The target is a cystatin domain-containing protein from Necator americanus.

Target sequence: MPGVLAYEEEPDPDYMDIAWRAVDAVNENVDDGDNLMVPIEIRRGKTYEIRGSTSFVLHALYGESGCKKGDANTINAANCPLVEDGQRALYEVDLRVRERDNSERFKVKKIRDVIPGETI

Starting minibinder: VETEAERLAREDQDFDDFWDYVYDKASKSYKKYLKAKGGSAAYWLAEELSQEQQSEAMQQFIYKFLASTDDDEDYEKFLAEKRQ

All structures and binding effects described here come from prediction, not measurement.

## Candidate 1

The binder's substitutions are E to Q at position 56, Q to R at 59 and Q to G at 60. E56 forms salt bridges with target R44 and K46, Q59 hydrogen-bonds to target E92, and Q60 makes little contact. Predicted association is strongly disfavored relative to the start, which remains the incumbent. No reliable pose emerges, but lost polar pairing and a helix-weakening glycine are plausible causes.

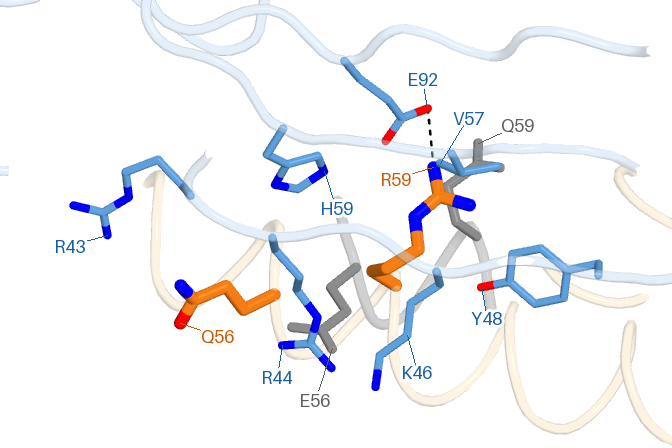
Q to R at 59 and E to Q at 56 near target R44, K46 and E92, with old side chains gray, new ones orange and target residues blue. The close-ups each come from a single predicted structure, whose polar contacts are dashed; the text goes by what most predictions agree on, which may be fewer bonds.

## Candidate 2

E to R at position 52 comes with L to N at 66. E52 pairs with target R112, and L66 rests against target I50. The modelled grip loosens greatly, so the incumbent stays. There is no dependable pose, though an arginine facing target R112 would probably be repelled.

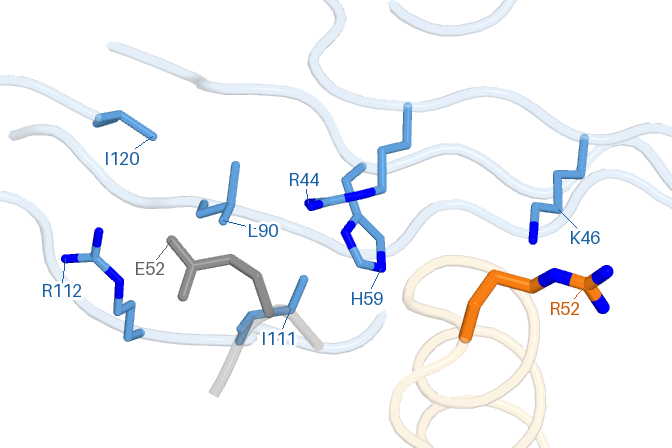
E to R at 52, laid onto the earlier pose near target L90 and R112.

## Candidate 3

Next are M to R at position 58 and Y to F at 63. M58 has no steady contact, while Y63 lies against target Y48, I50, S55 and V57 and hydrogen-bonds to target S55 and D94. With both in place, the binder is predicted to bind more tightly and becomes the incumbent.

R58 gains a salt bridge to target E92, despite target K109 nearby. F63 keeps the ring's packing, suggesting the hydroxyl is dispensable, but either substitution could explain the gain.

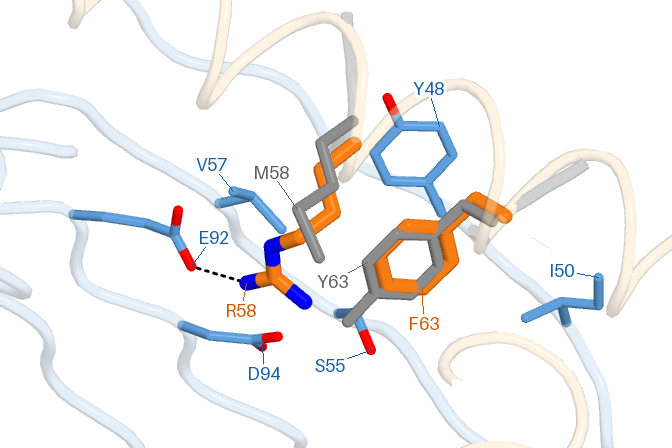
Y to F at 63 and M to R at 58, with target Y48, I50, V57 and E92.

## Candidate 4

This combines D to K at position 16, L to F at 66 and D to V at 71. On the target, D16 pairs with R96, R98 and R105, L66 touches I50, and D71 grazes R51. The variant is computed to engage less strongly than the incumbent and is dropped. F66 and V71 both make contact, but K16 loses the salt bridges, so charge reversal beside the arginines is the likeliest cost.

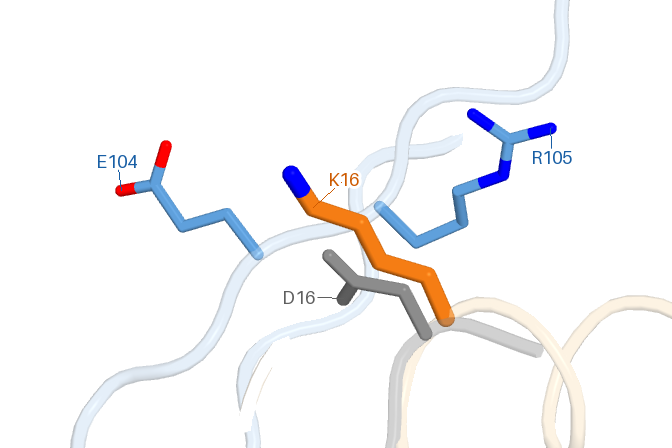
D to K at 16 near target E104 and R105, with the old binder laid onto the new pose.

## Candidate 5

Here we have F to L at position 15, W to F at 19 and L to Q at 66. F15 sits against target R51, G52 and R98, W19 against target R96, and L66 against target I50. Predicted affinity hardly moves, and the incumbent stays. The pose differs, with L15 on target I50 and R96 and F19 on target Y48 and S55, so the tie says little about tolerance in the original pose.

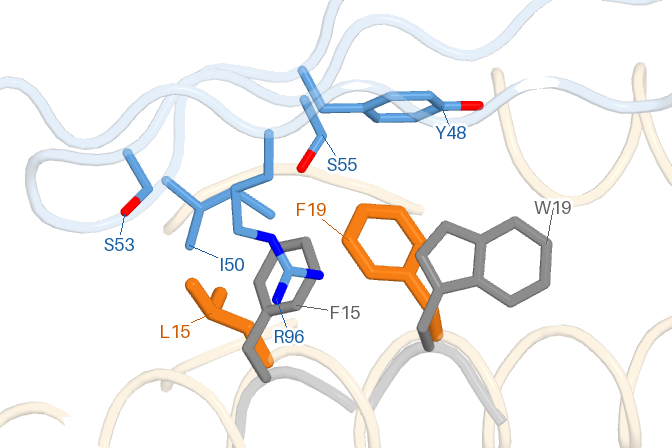
W to F at 19 and F to L at 15 near target Y48, I50 and R96, with the old binder laid onto the new pose.

## Candidate 6

E to R at position 52 returns, with L to M at 66. In the incumbent, E52 pairs with target R43 and R112, and L66 meets target I50. Binding is expected to weaken sharply, and neither is kept. Again no pose is trustworthy. Methionine is a mild replacement for leucine, so suspicion falls on the shared charge reversal.

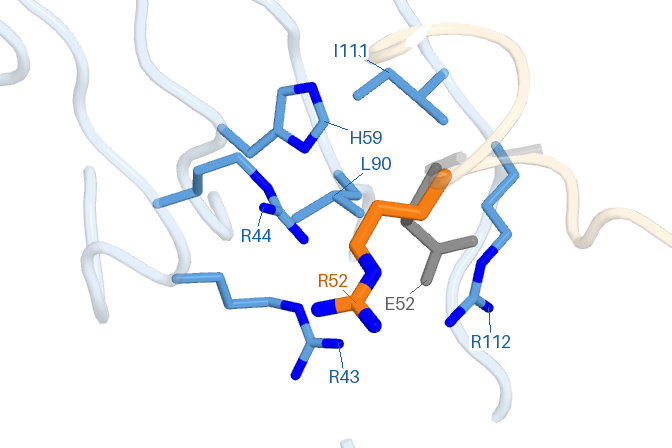
E to R at 52, laid onto the earlier pose beside target R43 and R112.

## Candidate 7

The only substitution is Q to E at position 60, where the glutamine just brushes target Y48. Predicted association is on par with the incumbent, which stays. E60 adds salt bridges to target R44 and K46 and a hydrogen bond to target Y48. The cost of stripping water from these charges may cancel the benefit.

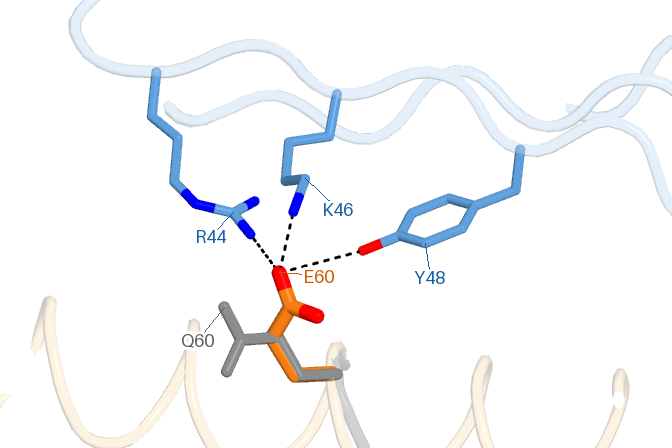
Q to E at 60 with target R44, K46 and Y48.

## Candidate 8

D to E at position 71 lengthens a loop residue that skims target R51. The computed grip loosens, so the aspartate stays. E71 lies against that arginine and forms a salt bridge with it, so the contacts don't explain the loss.

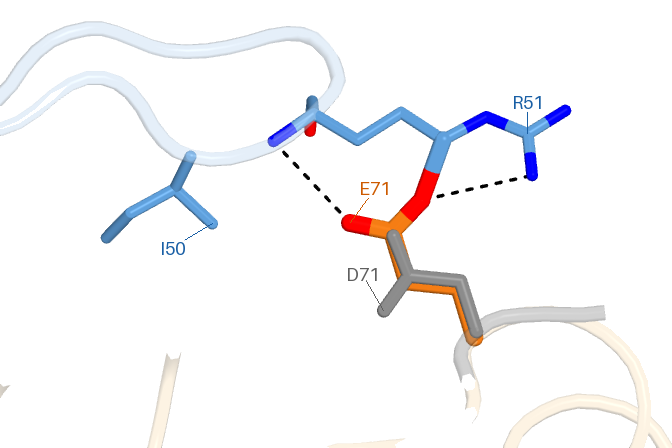
D to E at 71 beside target I50 and R51.

## Candidate 9

This pairs Q to G at position 51 with A to H at 67. Q51 hydrogen-bonds to the backbone of target I111, and A67 scarcely reaches target I50. With these in place, the binder is predicted to bind about as before, and the incumbent stays. G51 loses the hydrogen bond while H67 settles against target I50, possibly an even trade.

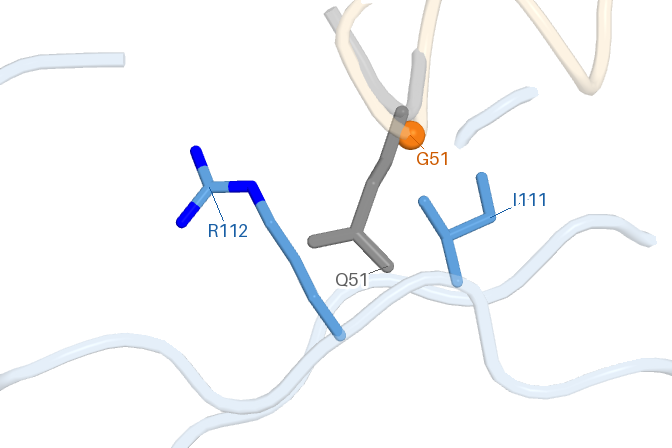
Q to G at 51 beside target I111 and R112.

## Candidate 10

D to E at position 16 and E to D at 52 both preserve charge. D16 pairs with target R96, R98 and R105, and E52 with target R43 and R112. The variant is modelled to engage far less strongly and is discarded. It gives no reliable pose, but the shorter D52 may fail to reach its partners.

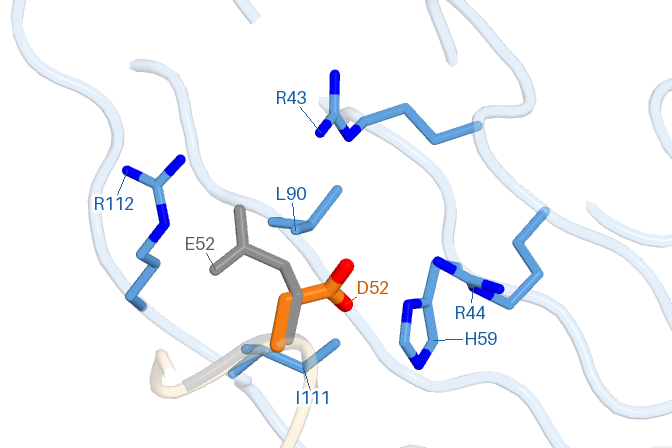
E to D at 52, laid onto the earlier pose near target R43 and R112.

## Candidate 11

The substitutions are F to W at position 18, Y to N at 23 and D to S at 71. F18 and D71 graze target R51, and Y23 grazes target D94 and K107. Predicted affinity drops steeply, and none is kept. The pose shifts: W18 meets target I50, N23 and S71 have no steady contact, and binder D16 loses target R98. The bulkier ring may displace helix 1, though nothing isolates it.

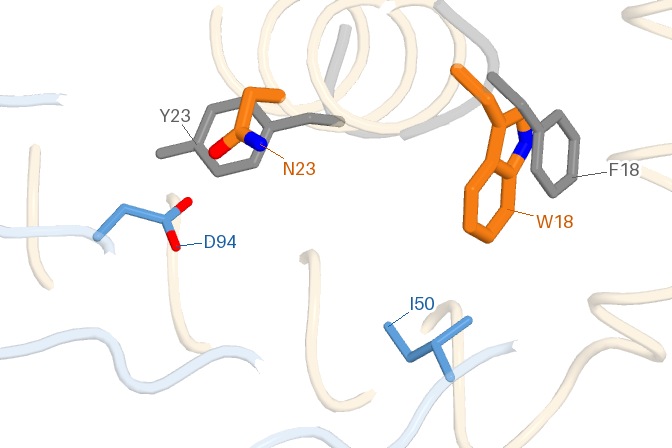
F to W at 18 and Y to N at 23 near target I50 and D94, with the old binder laid onto the new pose.

## Candidate 12

W to Y at position 19 replaces a ring lying on target R96. Binding is expected to strengthen, making this the incumbent. Y19 keeps that packing and adds a hydrogen bond to target S55. The gain belongs to this substitution alone, probably because tyrosine offers both a flat face for the arginine and a hydroxyl for the serine.

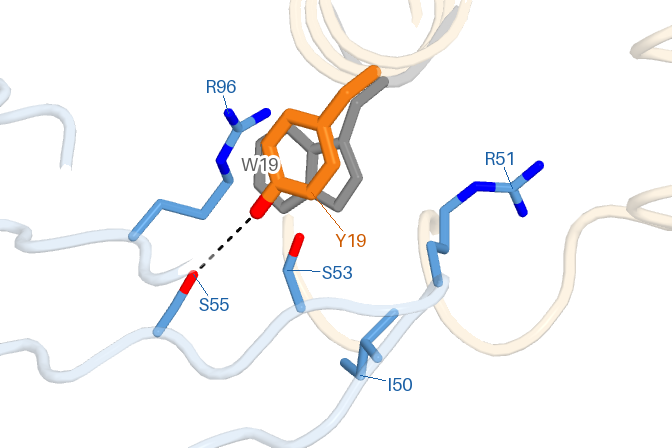
W to Y at 19 with target S55 and R96.

## Candidate 13

D to E at position 16 now comes with T to I at 69. D16 pairs with target R96, R98 and R105, while T69 brushes target R51. Predicted association is disfavored, and the incumbent stays.

E16 keeps the salt bridges and I69 gains a backbone hydrogen bond to target R51, but binder D12 loses its own to target R98. The longer acid may nudge helix 1. The loss is milder than in candidate 10, which further implicates D52 there.

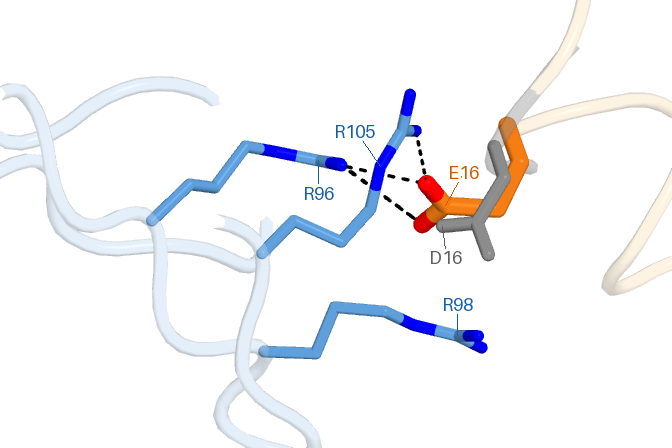
D to E at 16 among target R96, R98 and R105.

## Candidate 14

L to Q at position 8 accompanies Q to E at 60. The old residues only skim target R100 and Y48, respectively. The modelled grip tightens, and both carry forward. Q8 rests against target R100, while E60 pairs with target K46 and hydrogen-bonds to target Y48. Since E60 alone is neutral in candidate 7, the gain may come from Q8, the combination or the changed background.

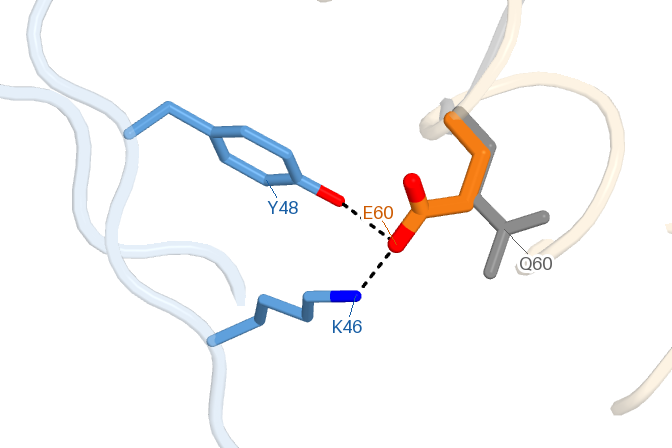
Q to E at 60 with target K46 and Y48.

## Candidate 15

This brings F to Y at position 15, E to N at 48 and D to V at 70. F15 lies against target G52 and R98, and the others have no steady contact. So altered, the binder is predicted to bind more tightly and becomes the incumbent.

Y15 keeps the packing and hydrogen-bonds to target S53 and the backbone of target R51. V70 reaches target I50, while N48 still makes no steady contact. Both the hydroxyl and the added hydrophobic contact plausibly help.

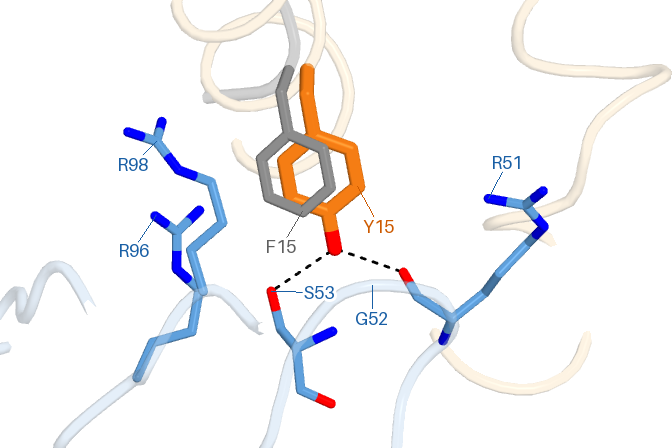
F to Y at 15 with target R51, G52, S53 and R98.

## Candidate 16

The substitutions are Y to F at position 15, D to A at 20 and E to D at 56. On the target, Y15 hydrogen-bonds to R51 and S53, D20 pairs with R105, and E56 with R44. The variant is computed to engage less strongly and is dropped. D56 keeps its salt bridge, so the lost hydrogen bonds at 15 and salt bridge at 20 are likelier causes.

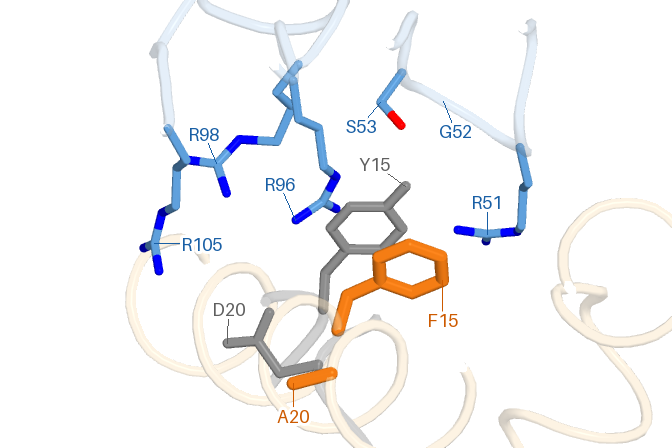
Y to F at 15 and D to A at 20, with target R51, S53 and R105.

## What this target wants

The best design is candidate 15, which also carries the substitutions from candidates 3, 12 and 14. It is predicted to bind far better than the start, with a confidently modelled interface.

Final sequence: VETEAERQAREDQDYDDFYDYVYDKASKSYKKYLKAKGGSAAYWLAENLSQEQQSEARQEFIFKFLASTVDDEDYEKFLAEKRQ

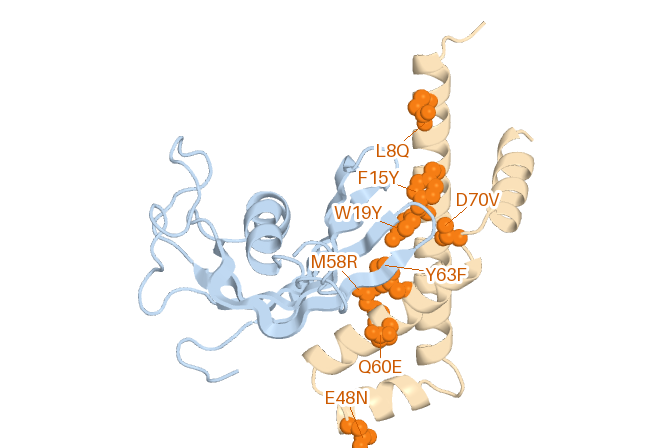
The final complex, with the target pale blue, the binder pale orange and side chains that differ from the start as orange spheres.

The predictions favor acids facing this target's arginine-rich sheet. Binder E52, against target R112, looks most sensitive: every candidate that reverses or shortens it fares far worse, although each has another substitution. On helix 1, D12, D16 and D20 meet target R96, R98, R100 and R105, with aspartate apparently preferred at 16. On helix 3, E56 and E60 face target R44 and K46, while binder S55, R58 and Q59 surround the acidic target E92.

They also favor tyrosines at binder positions 15 and 19, where ring packing combines with hydrogen bonding, and hydrophobic side chains at 63, 66 and 70 around target I50. They argue against reversing the charge at 16 or 52, changing those acids' lengths, or assuming that an extra salt bridge will help, as positions 60 and 71 show.